# Reading a minibinder interface, mutation by mutation

A tryptophan sits in a loop near the N-terminus of our target, L-2,4-diaminobutyric acid acetyltransferase from Vibrio parahaemolyticus serotype O3:K6. Its broad ring is the landmark of a site built mostly from loops and helices.

Target sequence: MYFKMITSAPWVLYPEIGEDPSKKWIFREPKISDGDGIYSLIADCPPLDMNSSYCNFLQSTHFSKTSILVEHKGDIAGFISGYQKPDEQDVLFIWQVAVSPRFRGNGLAFRMLKELLEREALSEVKSVETTITEDNQASWALFKKLDAMNGNHGQVSTFLDEKAHFKGKHDTEFLYRIPLK

The starting minibinder has 93 residues and three helices: GLSPAERRRQRYLARMRRAFRSARRQLEERQERNILDEDEDDVDAYMLLEMIGYRLREIAAGPPPPGAPAAALEREREATMRAVLRKYGLEPP

Structure prediction before any mutation:
Amino acid sequence: MYFKMITSAPWVLYPEIGEDPSKKWIFREPKISDGDGIYSLIADCPPLDMNSSYCNFLQSTHFSKTSILVEHKGDIAGFISGYQKPDEQDVLFIWQVAVSPRFRGNGLAFRMLKELLEREALSEVKSVETTITEDNQASWALFKKLDAMNGNHGQVSTFLDEKAHFKGKHDTEFLYRIPLK
Amino acid sequence: GLSPAERRRQRYLARMRRAFRSARRQLEERQERNILDEDEDDVDAYMLLEMIGYRLREIAAGPPPPGAPAAALEREREATMRAVLRKYGLEPP
């Protein structure tokens, strides 16, 4: 862990915010050597829950064909992890979406999702599914955009978690299933 | 109660929170208008707002940073927050 000097500068330095959209981005499957970079990316996105190093390893090996990352000049700028549901192989479940604060302003979250869904290996996927907590506005925005691009046939239902703990609020996870065109 | 310095800090935090909430409302309206534009940065803007909200919570809970007068630091932080919001078209009037 590297300690940043806390001045007015650290949280206000968002290099590359609003950078030229023509900037070259490399979208690809994650590979085993990406595990530490993915871990560091997620650590830089404080609202996201951290994964174990082993979980990031699985995402870069066993689930690499259903996950995507984007890099710029060797730096991992974004990551989406997903898998095809074991009992519904035509449903792609999206687990996490992360975009580095350094590279925001370039539409990377939706671009990754679009690139992932356009893979030939996933051509038999008929729906995207995810779970979203009520206050996760970025995830709602992303998946509402996907739904709109696919005709607005998505359905949201309450996902009951038998082990969930809610301090003073009832908020639950919502299941959002989006049929693809 | 509060000292004059603490009253100034609370007003600064209130201004920043108001700007943050205004930006969120503007973004919600913008996303509705632009939902089908693949190049629109609405998702990225929501991620930025989440980071800003987190940082505002840290600032409100933490001690003043070392090495700078508090009032000057507050002005610089507010100016930079507004500059970032402006790049996304979300600065309040």
């Amino acid at each position: 862990m590297y300690f940043k000097m806390i001045t007015s500068a650290p949280w206000v330095l968002y290099p590359e915010i609003g950078e030229d959209p023509s900037k070259k981005w490399i979208f690809r499957e994650p590979k085993i050597s990406d595990g530490d970079g993915i871990y560091s990316l997620i650590a830089d996105c404080p609202p996201l829950d951290m994964n174990s190093s082993y979980c990031n390893f699985l995402q870069s090996t066993h689930f690499s064909k259903t996950s995507i990352l984007v890099e710029h000049k060797g730096d991992i700028a974004g990551f989406i992890s997903g898998y095809q549901k074991p009992d519904e192989q035509d449903v792609l479940f999206i687990w996490q979406v992360a975009v580095s604060p350094r590279f925001r302003g370039n539409g990377l979250a939706f671009r990754m999702l679009k690139e992932l869904l356009e893979r030939e290996a996933l051509s038999e996927v008929k729906s995207v599914e995810t779970t979203i907590t009520e206050d996760n506005q970025a995830s709602w925005a992303l998946f509402k955009k996907l739904d709109a691009m696919n005709g607005n046939h998505g359905q949201v239902s309450t996902f009951l978690d038998e082990k969930a703990h809610f301090k003073g609020k009832h908020d639950t996870e919502f299941l959002y299933r989006i049929p693809l065109k | 109660g509060l000292s004059p310095a603490e009253r100034r800090r609370q007003r600064y935090l209130a201004r920043m929170r108001r700007a943050f909430r205004s930006a969120r409302r503007q973004l919600e309206e913008r996303q509705e208008r632009n939902i089908l534009d693949e190049d629109e940065d609405d998702v990225d803007a929501y991620m930025l707002l989440e980071m800003i909200g987190y940082r505002l919570r840290e600032i409100a809970a933490g001690p003043p940073p070392p090495g700078a007068p508090a009032a000057a630091l507050e002005r610089e932080r507010e100016a930079t927050m507004r500059a970032v919001l402006r790049k996304y078209g979300l600065e309040p009037p």

All structures and binding effects described here come from computational prediction, not from measurements at the bench. Each design mutates the working design, meaning the best one so far.

## Design 1: I35Q, D44L and L48V

Problem: The binder's loop residue Ile35 rests on target Lys145 and Ala148. In binder helix 2, Asp44 hydrogen-bonds to the target backbone at Gly105, Asn106 and Gly107, while Leu48 meets target Tyr14. What happens when all three change?

Solution: The result is expected to be a far weaker binder, and it has no reliable pose. Leucine cannot make aspartate's hydrogen bonds, a plausible cause, though the mutations are not separated.

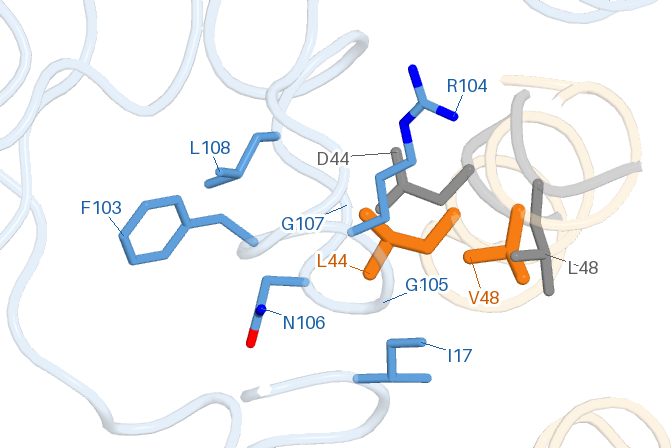
D44L and L48V overlaid on the earlier pose near target Arg104 to Gly107, with old side chains gray, new ones orange and target residues blue. Each close-up shows one of several predicted models, with close polar atoms joined by dashes; the text follows the consensus of the predictions, so the two can differ.

## Design 2: T80S

Problem: Thr80, in binder helix 3, lies against target Val12. Does trimming it to serine matter?

Solution: The mutation is predicted to be severely damaging, leaving the binder's placement uncertain. The missing methyl group may cost some packing, but that hardly explains so large an effect.

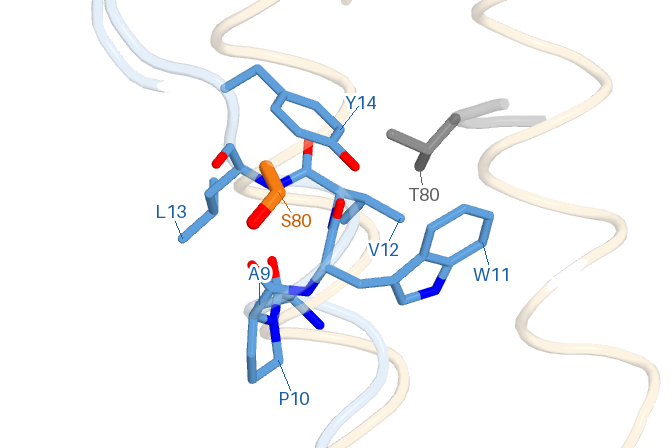
T80S superimposed on the earlier pose, beside target Trp11, Val12 and Leu13.

## Design 3: L36G

Problem: Leu36 reaches from the binder's first loop to target Ala148 and Met149. How does glycine fare here?

Solution: It is expected to reduce affinity sharply, and no convincing complex emerges. Glycine probably both uncovers a hydrophobic patch and loosens the loop.

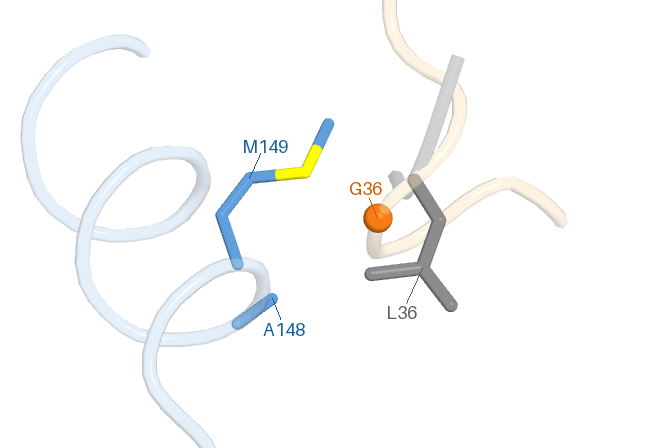
L36G laid over the earlier pose, with target Ala148 and Met149.

## Design 4: E38D

Problem: In the same binder loop, Glu38 forms a salt bridge with target Lys114 and leans on target Phe110 and Met149. What does a shorter acid do?

Solution: This design is inferior by the score. Asp38 only grazes those residues and the salt bridge disappears, suggesting that the charge needs glutamate's reach.

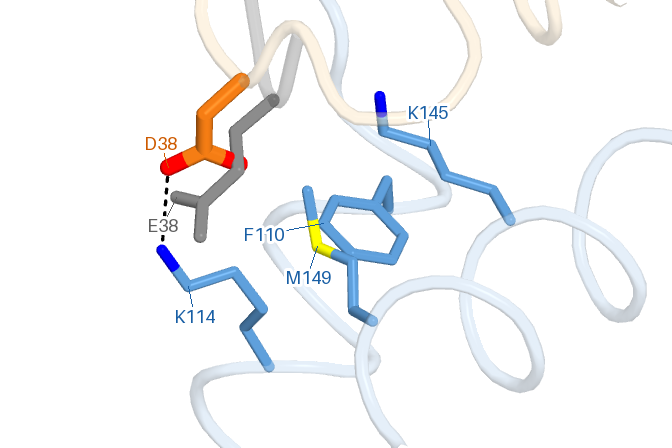
E38D among target Phe110, Lys114, Lys145 and Met149.

## Design 5: D41Y, E76L and V84I

Problem: Asp41 in binder helix 2 contacts target Gly105. On helix 3, Glu76 brushes target Ser8 and Val84 meets target Tyr14. How does a more hydrophobic trio perform?

Solution: The combination is predicted to be highly damaging. With no dependable pose to inspect, the responsible mutation remains unclear.

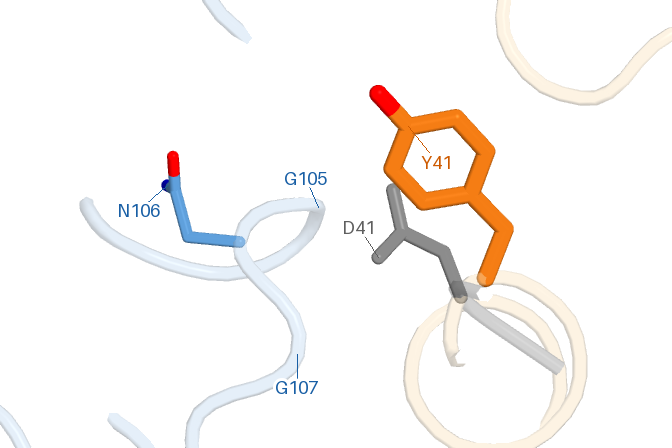
D41Y beside target Gly105, Asn106 and Gly107.

## Design 6: L48D

Problem: Binder Leu48, in helix 2, sits against target Tyr14. What follows from making it an acid?

Solution: L48D is expected to enhance affinity greatly, and it enters the working design. Asp48 forms a salt bridge with target Arg104. Binder Lys87 gains a hydrogen bond to that arginine's backbone and binder Tyr54 meets target Pro47, although binder Glu28 loses its bond to target Gln137. Pairing the arginine's positive charge is the likely benefit.

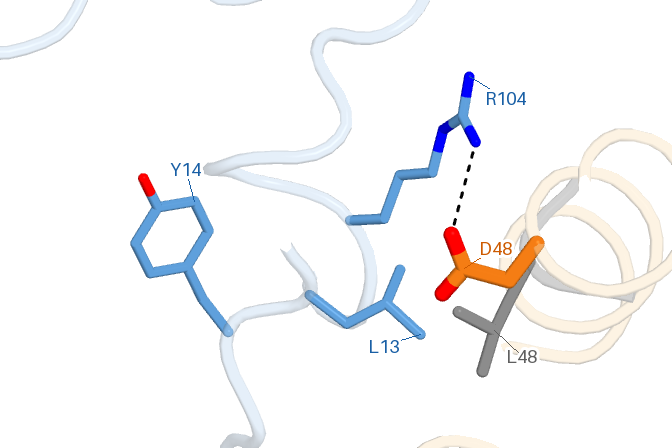
L48D with target Leu13, Tyr14 and Arg104.

## Design 7: D37I, R55I and P65T

Problem: The binder's loop residue Asp37 bonds through its backbone to target Lys145. Arg55, in helix 2, lies on target Trp11 and bonds to the backbone of target Ala9. Pro65, in the second loop, has no lasting partner. What if all three are replaced?

Solution: The design is far inferior by the score. The binder shifts, none of the new residues holds a contact, and binder Glu76 approaches the like-charged target Asp44. Losing the arginine's packing and hydrogen bond may contribute, but that mutation is not isolated.

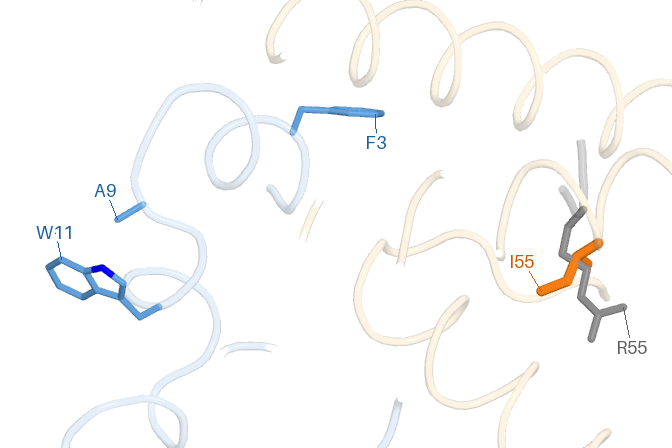
R55I with target Phe3, Ala9 and Trp11.

## Design 8: M47D

Problem: Met47, in binder helix 2, nestles against target Val99 and Arg104, and its backbone bonds to the arginine. How does another acid near Arg104 fare?

Solution: This variant is expected to be a much weaker binder, with no settled pose. The position probably needs nonpolar packing, and burying a charge beside valine would be costly.

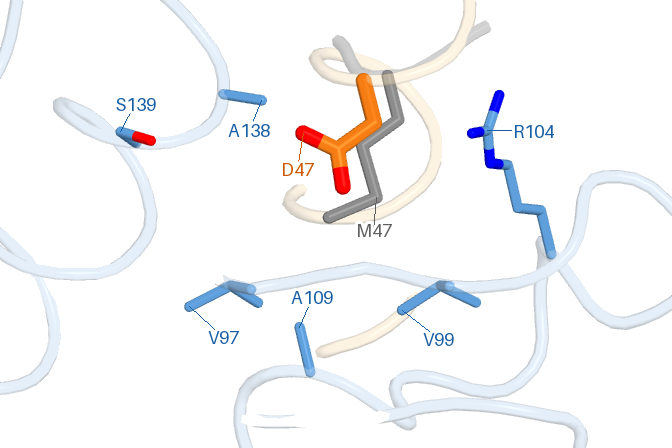
M47D overlaid on the earlier pose, near target Val99, Arg104 and Ala109.

## Design 9: E28K, D41E and E58D

Problem: Glu28 in binder helix 1 skims target Gln137. In helix 2, Asp41 contacts target Gly105 and Glu58 grazes target Thr7. What do a charge reversal and two acid swaps bring?

Solution: They are predicted to be tolerated, with little net change, so the working design stays. Lys28 has no regular partner, Glu41 brushes target Ile17 and Gly105, and Asp58 meets target Tyr2. These side chains appear peripheral, though opposing effects could cancel.

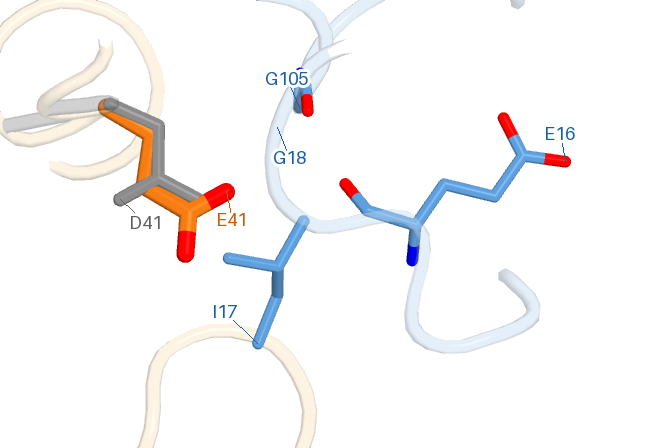
D41E near target Ile17 and Gly105.

## Design 10: V43I, M47I and P65Y

Problem: On binder helix 2, Val43 fits against target Ala141 and Leu142, and Met47 against target Val99 and Arg104. The binder's loop residue Pro65 lacks a steady contact. How do two isoleucines and a tyrosine compare?

Solution: Together they are expected to reduce affinity steeply, and the binding mode is unresolved. Branched isoleucines may fit the closely packed helix face poorly, although the tyrosine could also contribute.

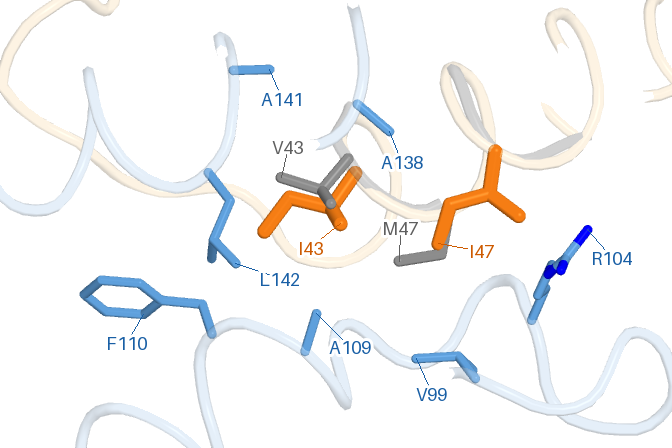
M47I and V43I placed on the earlier pose, with target Val99, Arg104, Ala141 and Leu142.

## Design 11: E50L

Problem: In the working design, helix 2 residue Glu50 lies by target Asn136 and hydrogen-bonds to the backbone of target Gln137 and Ala138. What does leucine do here?

Solution: E50L is predicted to be very damaging and yields no trustworthy pose. Glutamate likely caps the exposed backbone NH groups at the start of a target helix, which a hydrocarbon cannot do.

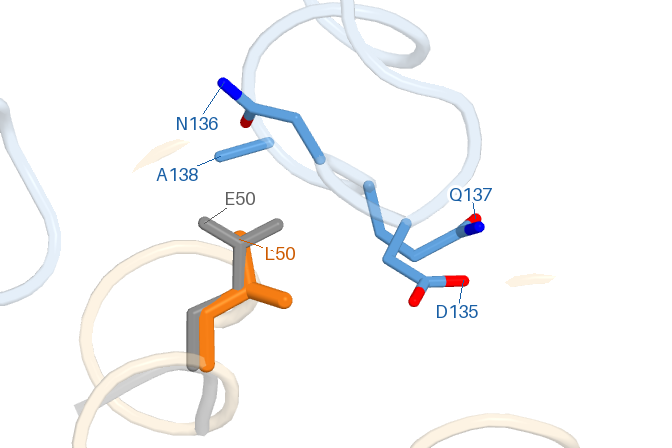
E50L superimposed on the earlier pose, beside target Asp135 to Ala138.

## Design 12: R77G

Problem: Arg77, in binder helix 3, now makes only glancing contact with target Trp11. What happens without its side chain?

Solution: The mutation is predicted to be advantageous and is carried forward with L48D. Gly77 itself still only skims the tryptophan, but binder Leu73 and Glu76 gain hydrogen bonds to that residue, and Leu73 reaches target Ser8. Binder Ile35 loses its backbone bond to target Lys145. Removing bulk may let helix 3 settle closer to the tryptophan's loop.

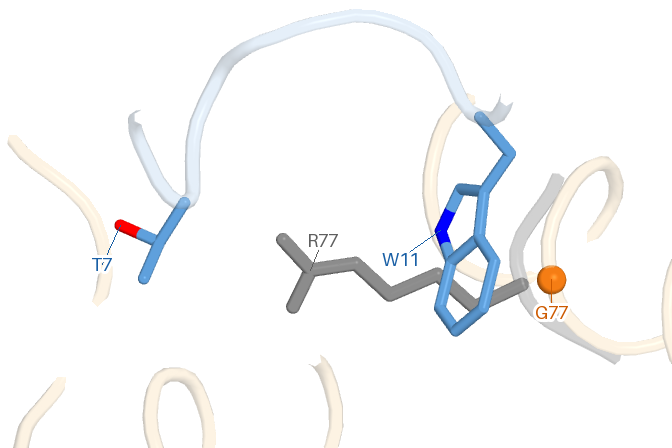
R77G with target Thr7 and Trp11.

## Design 13: D44E

Problem: Asp44, in binder helix 2, touches target Arg104 and bonds to the target backbone from Gly105 to Gly107. Does one extra methylene make a difference?

Solution: The design is far inferior by the score and cannot be placed with confidence. Since the charge is unchanged, geometry is the probable cause: this loop seems to cradle a carboxylate at aspartate's length.

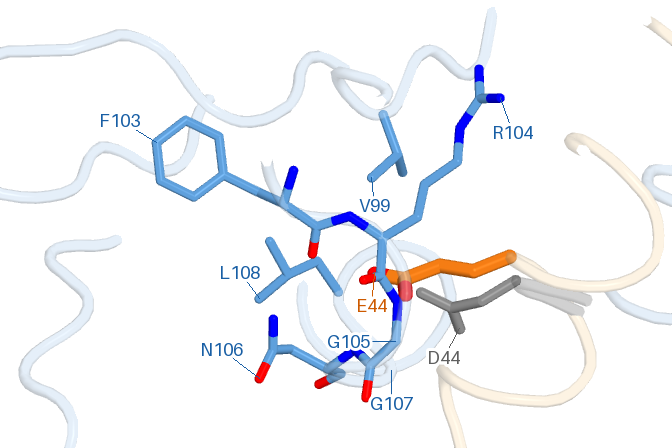
D44E laid over the earlier pose, alongside target Phe103 to Leu108.

## Design 14: Y46F

Problem: Tyr46, in binder helix 2, covers target Gln137, Ala138 and Ala141. What is its hydroxyl worth?

Solution: Y46F is about level by the score and is not adopted. Phe46 covers the same residues, so the ring apparently does the work. Elsewhere, binder Leu73 leaves target Ser8 and binder Glu76 loses its bond to target Trp11.

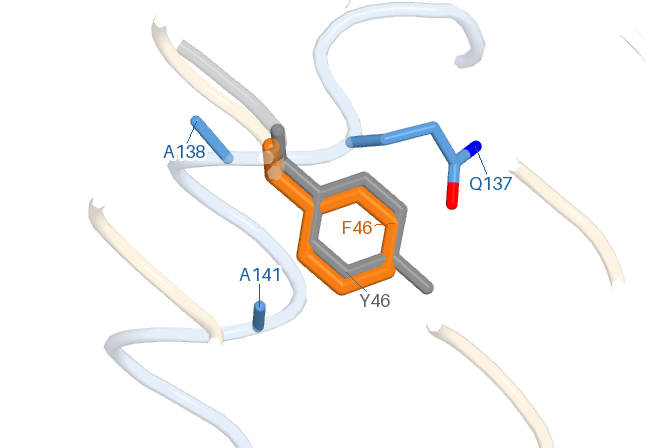
Y46F against target Gln137, Ala138 and Ala141.

## Design 15: E40N, D41V and P65L

Problem: Glu40, in the binder's first loop, lightly touches target Lys145, and Asp41 in helix 2 contacts target Gly105. Binder Pro65 now rests on target Ser8. What comes of replacing both acids and the proline?

Solution: This is expected to be a stronger binder, and it becomes the working design. Each new residue keeps its predecessor's partner. The backbone of binder Glu38 gains a bond to target Lys145, while binder Leu73 parts from target Ser8. These small shifts do not clearly explain the gain, and no single mutation can claim it.

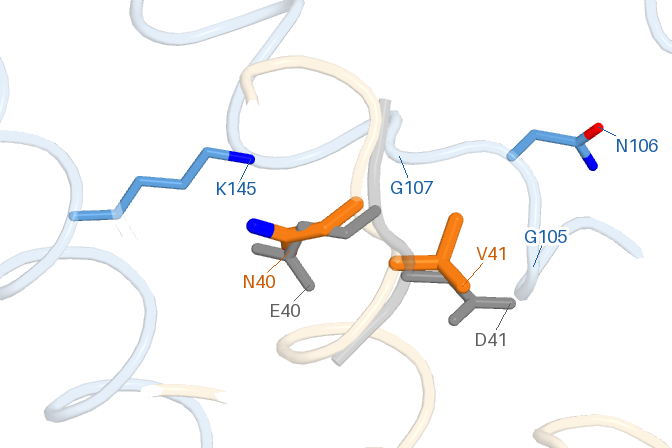
D41V and E40N with target Gly105, Asn106 and Lys145.

## Design 16: D48Q, M51Y and R55L

Problem: Along binder helix 2, Asp48 pairs with target Arg104 and Met51 touches target Pro101. Arg55 lies on target Trp11 while bonding to the backbone of target Ala9 and Pro10. How does the helix respond to changing all three?

Solution: The set is expected to reduce affinity greatly. The binder moves: Gln48 touches target Ile17 and Arg104 without a salt bridge, Tyr51 scarcely reaches Arg104, and Leu55 holds no contact. The lost polar interactions are plausible causes, though their shares are unknown.

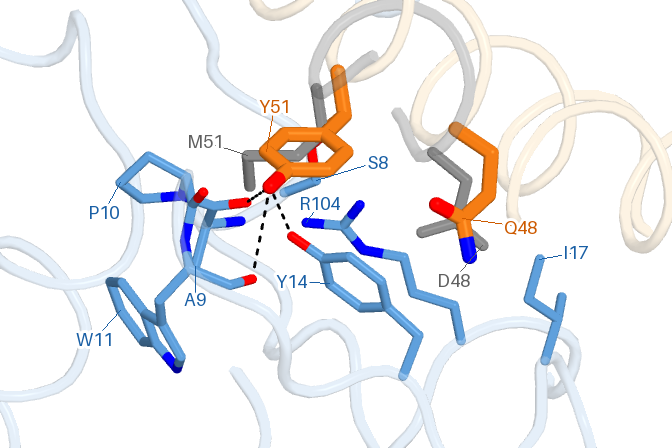
M51Y and D48Q with target Trp11, Tyr14, Ile17 and Arg104.

## The resulting design: E40N, D41V, L48D, P65L and R77G

Design 15 is the best overall. It is far superior to the start by the score, and its interface is predicted with confidence.

Its sequence: GLSPAERRRQRYLARMRRAFRSARRQLEERQERNILDEDNVDVDAYMDLEMIGYRLREIAAGPPLPGAPAAALEREGEATMRAVLRKYGLEPP

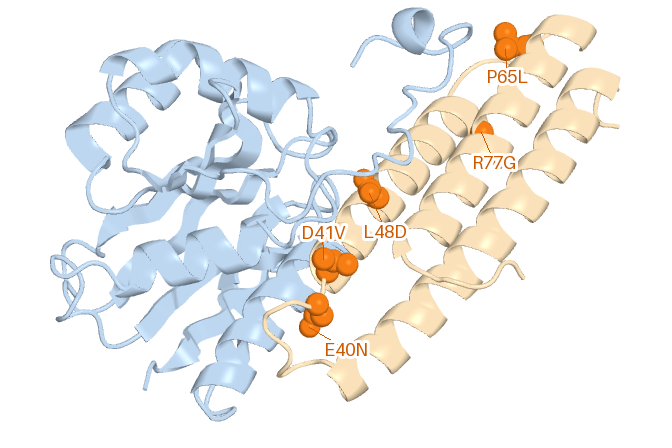
The whole final complex, with the target pale blue, the binder pale orange and side chains that differ from the start as orange spheres.

## What this target wants

The predictions favor precisely placed acids on binder helix 2: aspartate at 44 for the target's Gly105 to Gly107 backbone, aspartate at 48 for target Arg104, and glutamate at 50 for the backbone of target Gln137 and Ala138. In the preceding loop, they favor glutamate at 38, long enough to reach target Lys114.

Nonpolar packing supports these anchors, with binder Met47 on target Val99, binder Leu36 on target Ala148 and Met149, and either tyrosine or phenylalanine at 46. Around target Trp11, the models prefer glycine to arginine at binder position 77 and threonine to serine at 80. Binder Val43 and Arg55 also look worth keeping, as does the Asn40, Val41 and Leu65 set, though that evidence comes only from combined mutations.

The predictions argue against resizing the acids at 38 and 44, making an anchoring acid hydrophobic, putting an acid at 47 or stripping the side chain from 36. Against this target, even a conservative swap can carry a large predicted cost.